The target is a glyoxalase from Streptomyces lydicus.

Target sequence: MTVLKTYARLWTEDLDRALPLLQQLTGAQLDLRLAFQDVELAALGNFLVIAGPAEERAKYAHASATVVVEDLDDLQTTLKAADATVTTPATAGPTGRFLYARHVDGAEIEYVEWAPELRRRLLGR

Starting nanobody, numbered sequentially along the chain: EVQLVESGGGLVQTGDSLRLSCAASGSAFDFAFSAWFRQAPGKQRELVARVSTNRKAEYADFAKVRFTISRDTAKQTVYLQMSSLRPEDTAVYYCAVHLLTDDYWGQGTQVTVSS

Predicted structure:
Amino acid sequence: MTVLKTYARLWTEDLDRALPLLQQLTGAQLDLRLAFQDVELAALGNFLVIAGPAEERAKYAHASATVVVEDLDDLQTTLKAADATVTTPATAGPTGRFLYARHVDGAEIEYVEWAPELRRRLLGR
Amino acid sequence: EVQLVESGGGLVQTGDSLRLSCAASGSAFDFAFSAWFRQAPGKQRELVARVSTNRKAEYADFAKVRFTISRDTAKQTVYLQMSSLRPEDTAVYYCAVHLLTDDYWGQGTQVTVSS
Repeated sequence: MTVLKTYARLWTEDLDRALPLLQQLTGAQLDLRLAFQDVELAALGNFLVIAGPAEERAKYAHASATVVVEDLDDLQTTLKAADATVTTPATAGPTGRFLYARHVDGAEIEYVEWAPELRRRLLGR
Repeated sequence: EVQLVESGGGLVQTGDSLRLSCAASGSAFDFAFSAWFRQAPGKQRELVARVSTNRKAEYADFAKVRFTISRDTAKQTVYLQMSSLRPEDTAVYYCAVHLLTDDYWGQGTQVTVSS
């Protein structure tokens, strides 16, 4: 299986203001909370909340989802075969590796491969 | 694994300033929320200040005017600048870091403010 988890992206000014409703709606506990560049990020249920000043969170608005995959190299091969464009090459990030790709239909998605220890912690496998 | 070592505590007089430091092993602060907590004898541990990015620091009410949290990512260090210290600031001060799914704590450093 290529896809392990999908997060819908949400953009807000204040992370702590946004999280209570999402916790109520999902019944979930927070998966992750981190600071990256000039935004704060929280993963909860199937939401990725991106918080910060409008100019900073706007840098993330081009992608509609964050999709966790088992193997980013296999994903890249599949994306190239489907004529998708890698718009940000595979890069080391706080949870492992990530890239951005634009599909032929215009959708842009962040694809993430979690470090093995984090994947095991969050998914049990 | 993250290890945190606080320093800078000590005995001072009312009105003095102190700067606490918390040094982390590894790249603990690149993606982390960093905080200072304090615990006075017989009291619950309470948040003093928290910082996650260069633009977002939060302070407890008692700290908003007199204390400043900051961090130096290159040195992997978070600081608490305390000014206009009062006897009621006497406590053990703890550095804390939240990194992804995990919380890490230092051993604490004693601050004692005499009249």

All structures and binding effects here are predicted by computer, not measured in a laboratory.

Problem: How does the binder fare with tyrosine in place of Phe31 in CDR1 and isoleucine in place of Thr101 in CDR3?

Solution: The mutant comes out ahead in the prediction and becomes the incumbent. Tyr31 keeps phenylalanine's backbone hydrogen bond to target Ala35 and its contacts with Phe36 and Pro94. Ile101 trades threonine's hydrogen bond to target Arg121 for packing against Leu32, Leu118 and Arg121. That greasy patch plausibly suits isoleucine, though neither substitution is tested alone.

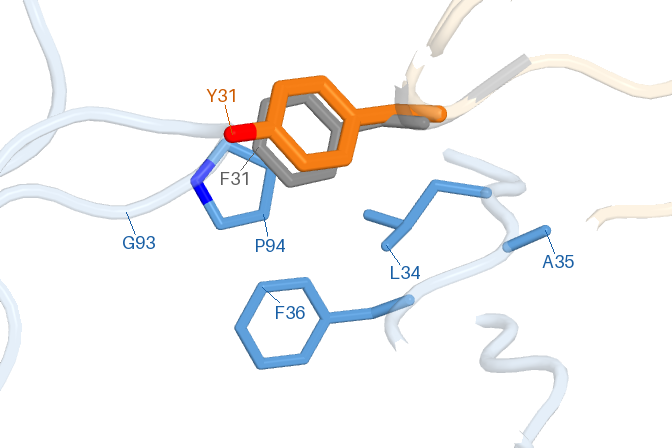
Tyrosine in place of Phe31 near target Ala35, Phe36 and Pro94, with the old side chain gray, the new one orange and target residues blue. Dashes in these pictures mark polar contacts in a single prediction; the text counts only contacts that most of the models share.

Problem: What about glutamate in place of His98 and leucine in place of Ile101, both in CDR3?

Solution: This mutant ranks far lower, with no reliable binding pose. His98 only grazes target Arg33, which glutamate might have been expected to attract. Leucine branches differently from isoleucine and may fit the leucine patch less well, but either change could be responsible.

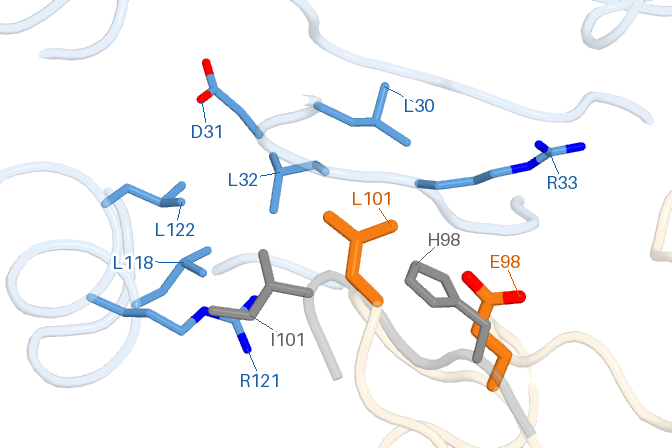
Glutamate and leucine in place of His98 and Ile101, near target Leu32, Arg33, Leu118 and Arg121.

Problem: What does aspartate in place of Asn54 do in CDR2?

Solution: It underperforms badly in silico, and its placement becomes uncertain. Asn54 lies at the edge of target Asp38, with Glu40 nearby, so the added negative charge is probably repelled.

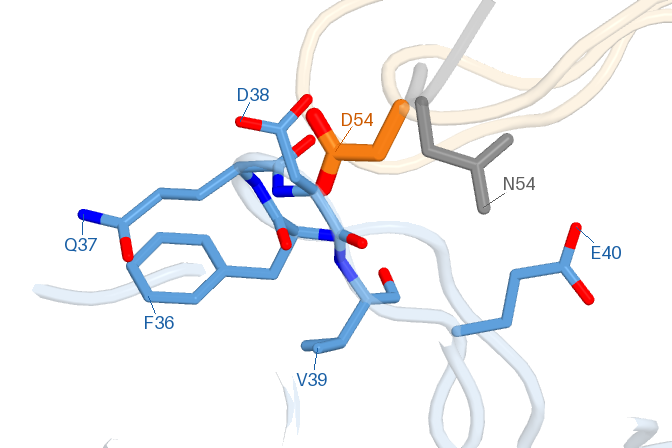
Aspartate in place of Asn54, overlaid on the earlier pose near target Asp38 and Glu40.

Problem: How does tyrosine in place of His98 affect CDR3?

Solution: The mutant falls far behind in the prediction. Histidine's faint contact with target Arg33 gives way to no lasting contact at all. Binder Arg55 gains a salt bridge to Glu40, but Ile101 loses touch with Leu118, suggesting that the larger ring disturbs the loop.

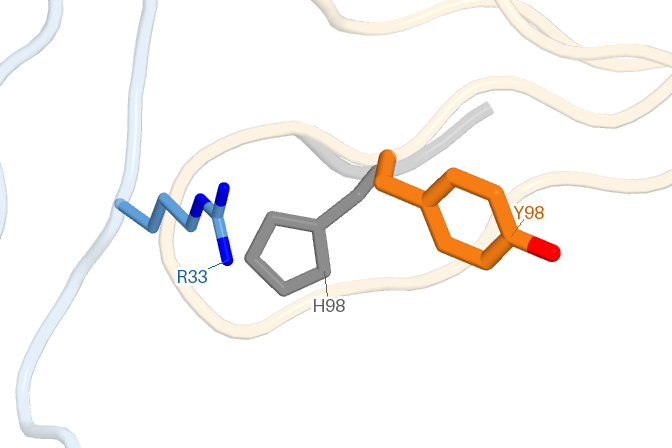
Tyrosine in place of His98, near target Arg33.

Problem: What follows from tyrosine in place of Phe33 in CDR1 and aspartate in place of Ile101 in CDR3?

Solution: The pair ranks lower. Tyr33 still lies against target Arg33, Leu34 and Glu40, and adds a hydrogen bond to Glu40. Binder Ser52 loses that glutamate, while Arg55 gains it and Asn54 bonds to the backbone of Val39. Asp101 forms a salt bridge with target Arg121 and touches Leu122, but gives up Leu32 and Leu118. The new polar bonds may not repay the lost hydrophobic contact.

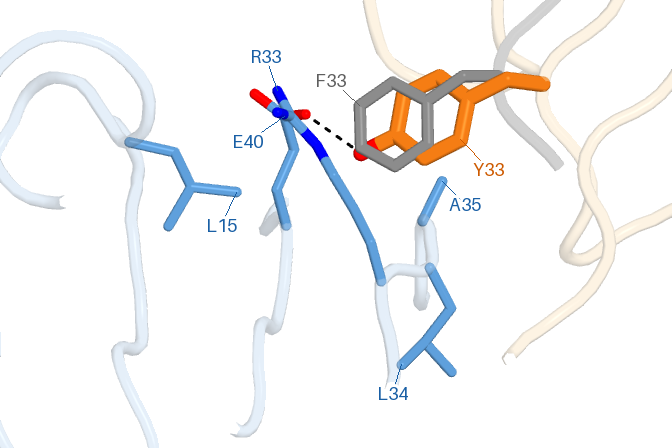
Tyrosine in place of Phe33, near target Arg33, Leu34 and Glu40.

Problem: What happens with arginine in place of Tyr31 in CDR1 and leucine in place of Asn54 in CDR2?

Solution: The mutant ranks much lower and cannot be placed with confidence. It removes the ring resting on target Phe36 and Pro94 and puts a nonpolar side chain near Asp38. Either could be costly.

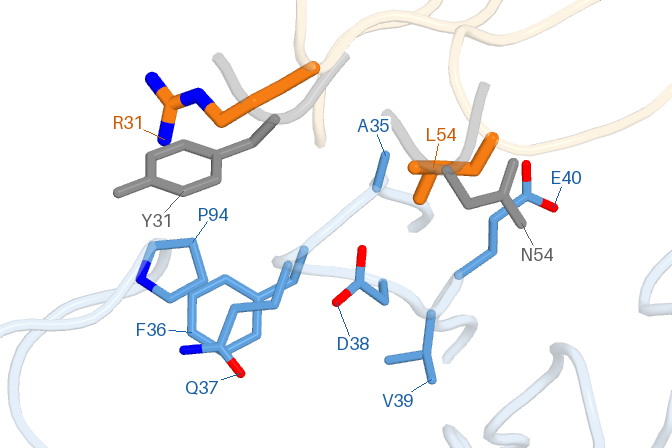
Arginine and leucine in place of Tyr31 and Asn54, near target Phe36, Asp38 and Pro94.

Problem: And threonine in place of Tyr31 in CDR1, with alanine in place of Ser52 in CDR2?

Solution: This combination lands far behind in the prediction, without a dependable pose. Threonine offers less surface to target Phe36 and Pro94, and alanine lacks the hydroxyl that bonds to Glu40. Both losses may matter.

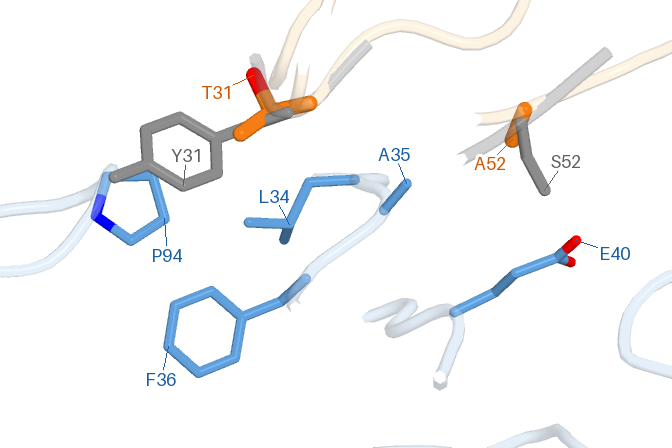
Threonine and alanine in place of Tyr31 and Ser52, near target Phe36, Glu40 and Pro94.

Problem: What is the effect of phenylalanine in place of Ile101 in CDR3?

Solution: It underperforms by a wide margin in silico, and no convincing complex emerges. Isoleucine nestles against target Leu32, Leu118 and Arg121. Phenylalanine is hydrophobic too, so its size or flat shape is the likely problem.

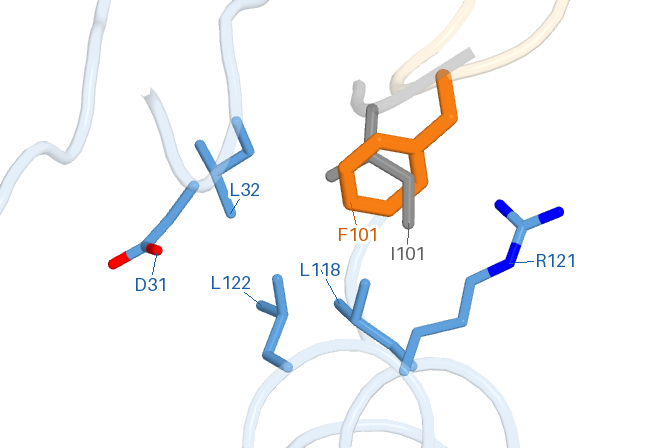
Phenylalanine in place of Ile101, near target Leu32, Leu118 and Arg121.

Problem: How does CDR1 respond to tyrosine in place of Phe29 and phenylalanine in place of Ala32?

Solution: The mutant ranks higher and takes over as the incumbent. Phe29 had no stable contact, whereas Tyr29 lies against target Phe36, Gly93 and Pro94 and hydrogen-bonds to the Gly93 backbone. Ala32 only brushed Ala35, whereas Phe32 reaches Leu15, Arg33, Leu34 and Glu40. The pose shifts: binder Tyr31 loses its Ala35 bond and its hold on Phe36 and Pro94, while His98 gains a hydrogen bond to Arg33. The new rings appear to cover this surface better, though their contributions cannot be separated.

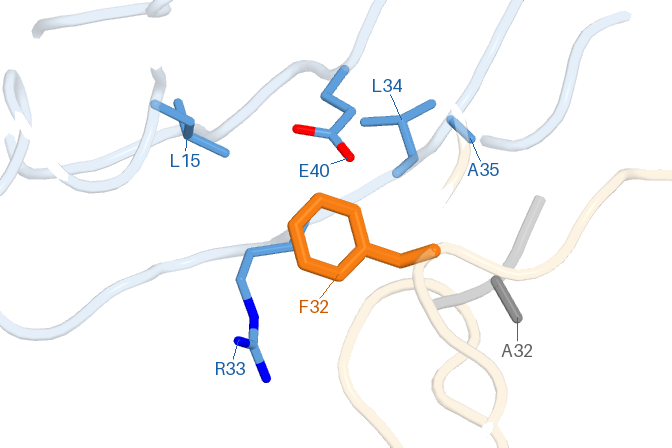
Phenylalanine in place of Ala32, near target Leu15, Arg33, Leu34 and Glu40.

Problem: What comes of asparagine in place of Phe32 in CDR1 and lysine in place of Asp102 in CDR3?

Solution: The mutant ranks far lower, its pose unresolved. Asparagine takes away the ring beside target Leu15 and Leu34, and lysine replaces a salt bridge to Arg121 with a like charge. Either might explain the drop.

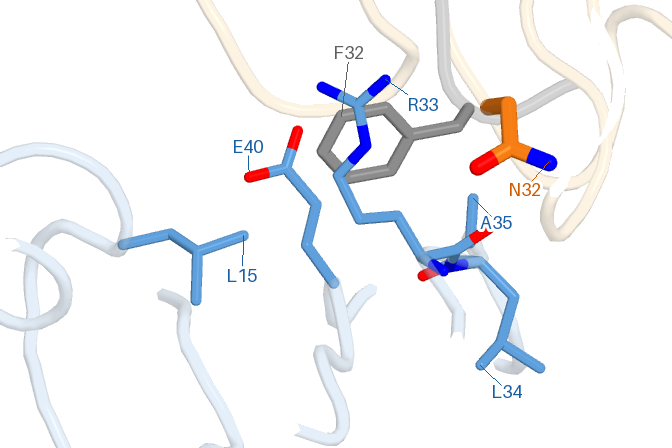
Asparagine in place of Phe32, overlaid on the earlier pose near target Leu15, Arg33 and Leu34.

Problem: What about asparagine in place of Tyr29 in CDR1 and histidine in place of Leu100 in CDR3?

Solution: These come out far behind in the prediction, with no trustworthy pose. Asparagine is probably too short to reproduce tyrosine's contacts with target Phe36 and Gly93. Leu100 bonds backbone to backbone with Arg33 and touches Leu34 and Pro94, a nonpolar setting that may not suit histidine.

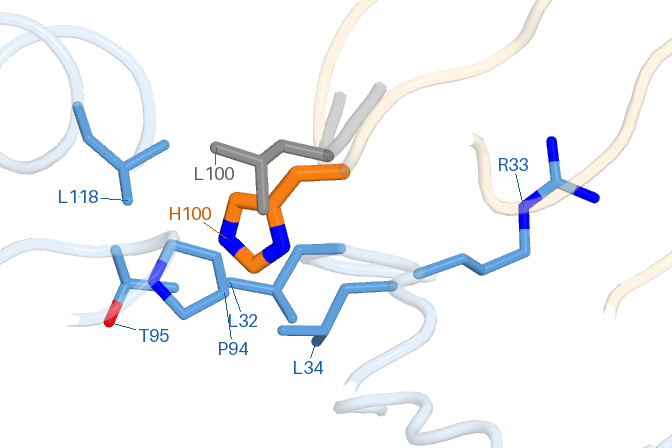
Histidine in place of Leu100, overlaid on the earlier pose near target Arg33, Leu34 and Pro94.

Problem: How does the binder do with leucine in place of Phe32 in CDR1 and glycine in place of Arg55 in CDR2?

Solution: It underperforms heavily in silico and finds no clear seat on the target. Leucine stays hydrophobic but has less bulk to offer Leu15 and Leu34, while glycine removes the salt bridges to Asp16 and Glu40. The blame cannot be divided.

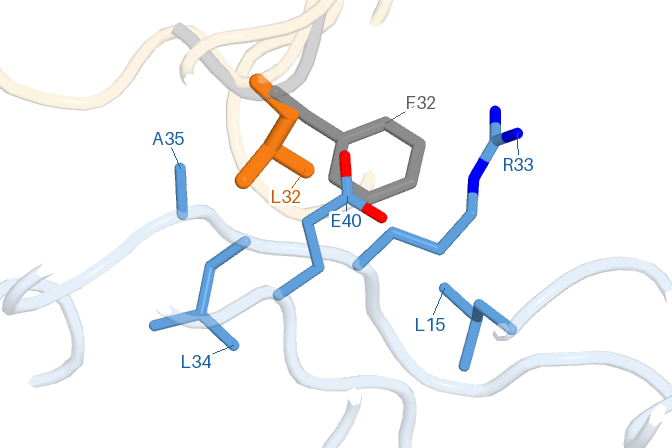
Leucine in place of Phe32, overlaid on the earlier pose near target Leu15, Leu34 and Glu40.

Problem: What does asparagine in place of Asp103 change in CDR3?

Solution: The mutant ranks much lower, and confidence in the pose disappears. Asp103 only skims target Arg33, so direct contact does not explain the size of the drop. Its charge may matter at a distance or help shape the loop.

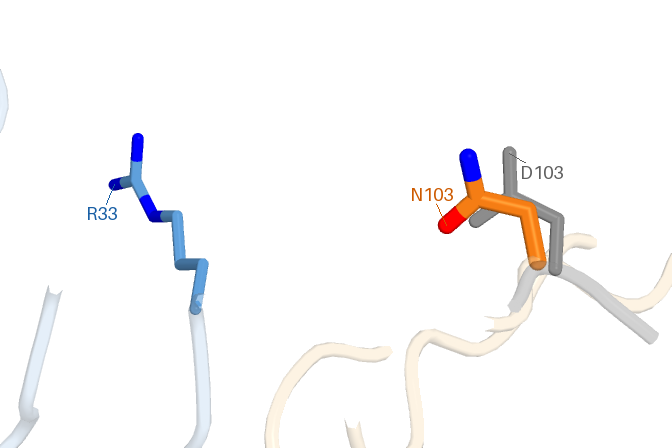
Asparagine in place of Asp103, near target Arg33.

Problem: What happens with leucine in place of both Tyr31 in CDR1 and Ser52 in CDR2?

Solution: The mutant trails far behind in the prediction, lacking a credible pose. In the incumbent, these residues make only glancing contact with target Ala35 and Glu40, respectively, which explains little. Leucine may be poorly suited to the acidic surface near binder position 52.

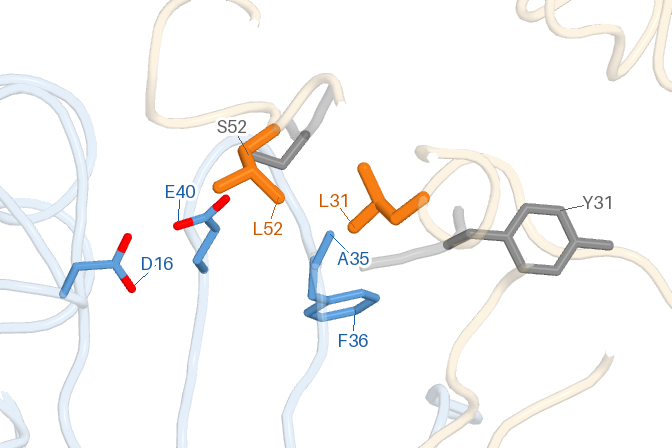
Leucines in place of Tyr31 and Ser52, overlaid on the earlier pose near target Asp16, Ala35 and Glu40.

Problem: And arginine in place of Ser52 in CDR2?

Solution: It outperforms the incumbent in silico and replaces it. Where serine hardly reached target Glu40, arginine forms salt bridges with both Glu40 and Asp16. Binder Arg55 adds a bridge to Asp14, Asn54 meets Pro53, and Leu100 meets Leu32. This lone substitution suggests that a long, positive side chain suits the acidic cluster.

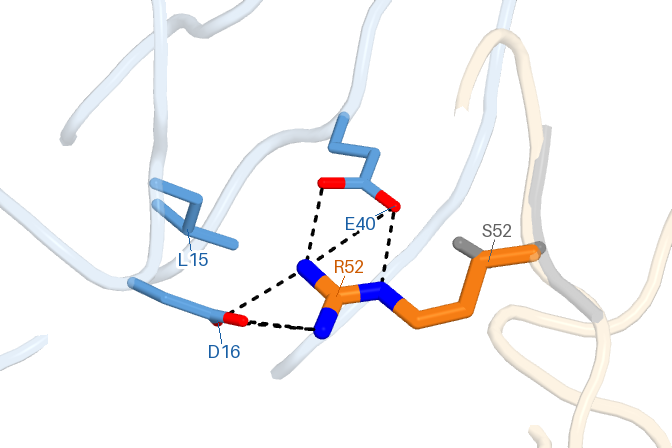
Arginine in place of Ser52, near target Asp16 and Glu40.

Problem: What results from isoleucine in place of Phe32 in CDR1 and lysine in place of Arg52 in CDR2?

Solution: The mutant ranks far lower, with its position left in doubt. Isoleucine may not fill the ring's space by target Leu15 and Leu34. Lysine keeps the charge but lacks arginine's broad, forked tip for spanning Asp16 and Glu40. Either could be the cause.

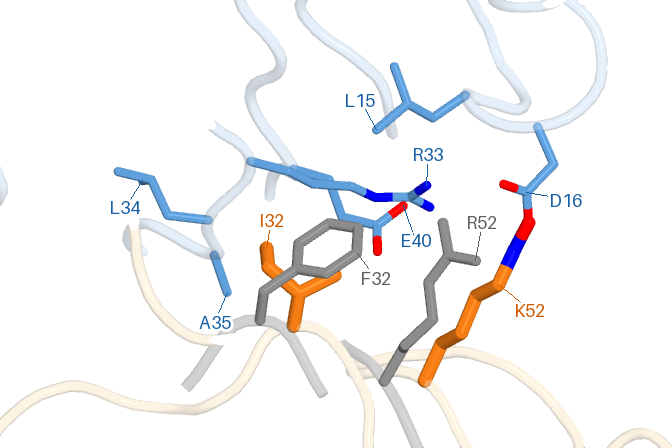
Isoleucine and lysine in place of Phe32 and Arg52, near target Leu15, Asp16, Leu34 and Glu40.

Problem: How does tryptophan in place of Phe33 play out in CDR1?

Solution: It comes out about level in the prediction, and the incumbent stays. Both rings merely brush target Arg33, so extra bulk seems to buy little. Binder His98 loses its hydrogen bond to Arg33 and Leu100 its contact with Leu32, without evident cost.

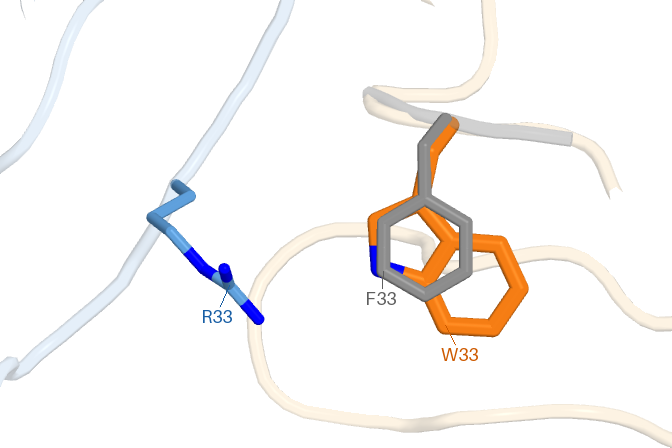
Tryptophan in place of Phe33, near target Arg33.

The best design carries Tyr29, Tyr31, Phe32, Arg52 and Ile101. It ranks far higher than the start, and its predicted interface is confident.

Final sequence: EVQLVESGGGLVQTGDSLRLSCAASGSAYDYFFSAWFRQAPGKQRELVARVRTNRKAEYADFAKVRFTISRDTAKQTVYLQMSSLRPEDTAVYYCAVHLLIDDYWGQGTQVTVSS

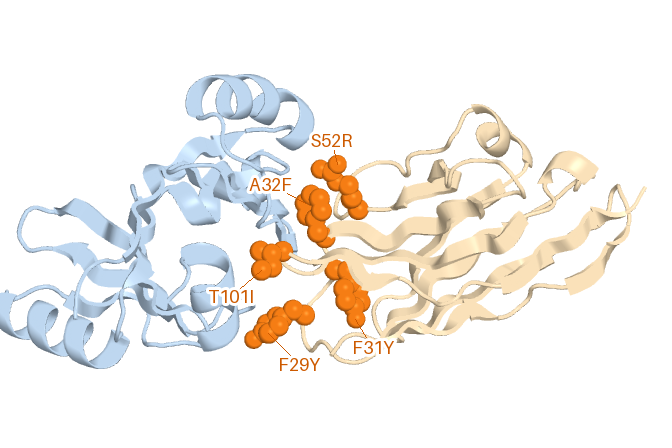
The final complex, with the target pale blue, the binder pale orange and side chains that differ from the start as orange spheres.

The predictions favor aromatic rings in CDR1: Tyr29 against target Phe36, Gly93 and Pro94, and Phe32 against Leu15 and the Arg33–Leu34 strand. In CDR2 they favor Arg52 and Arg55 facing the acidic cluster of Asp14, Asp16 and Glu40, with neutral Asn54 bonding to the Asp38 backbone. In CDR3 they favor His98 at target Arg33, aliphatic Leu100 and Ile101 against Leu32, Leu34 and the Leu118–Leu122 helix, and acidic Asp102 paired with Arg121.

The clearest things to avoid, each tested alone, are a negative charge at binder position 54, tyrosine at 98, phenylalanine at 101 and asparagine in place of Asp103. Smaller residues at 29 or 32, and the loss of either CDR2 arginine, also look unfavorable, though those were tested only alongside other substitutions.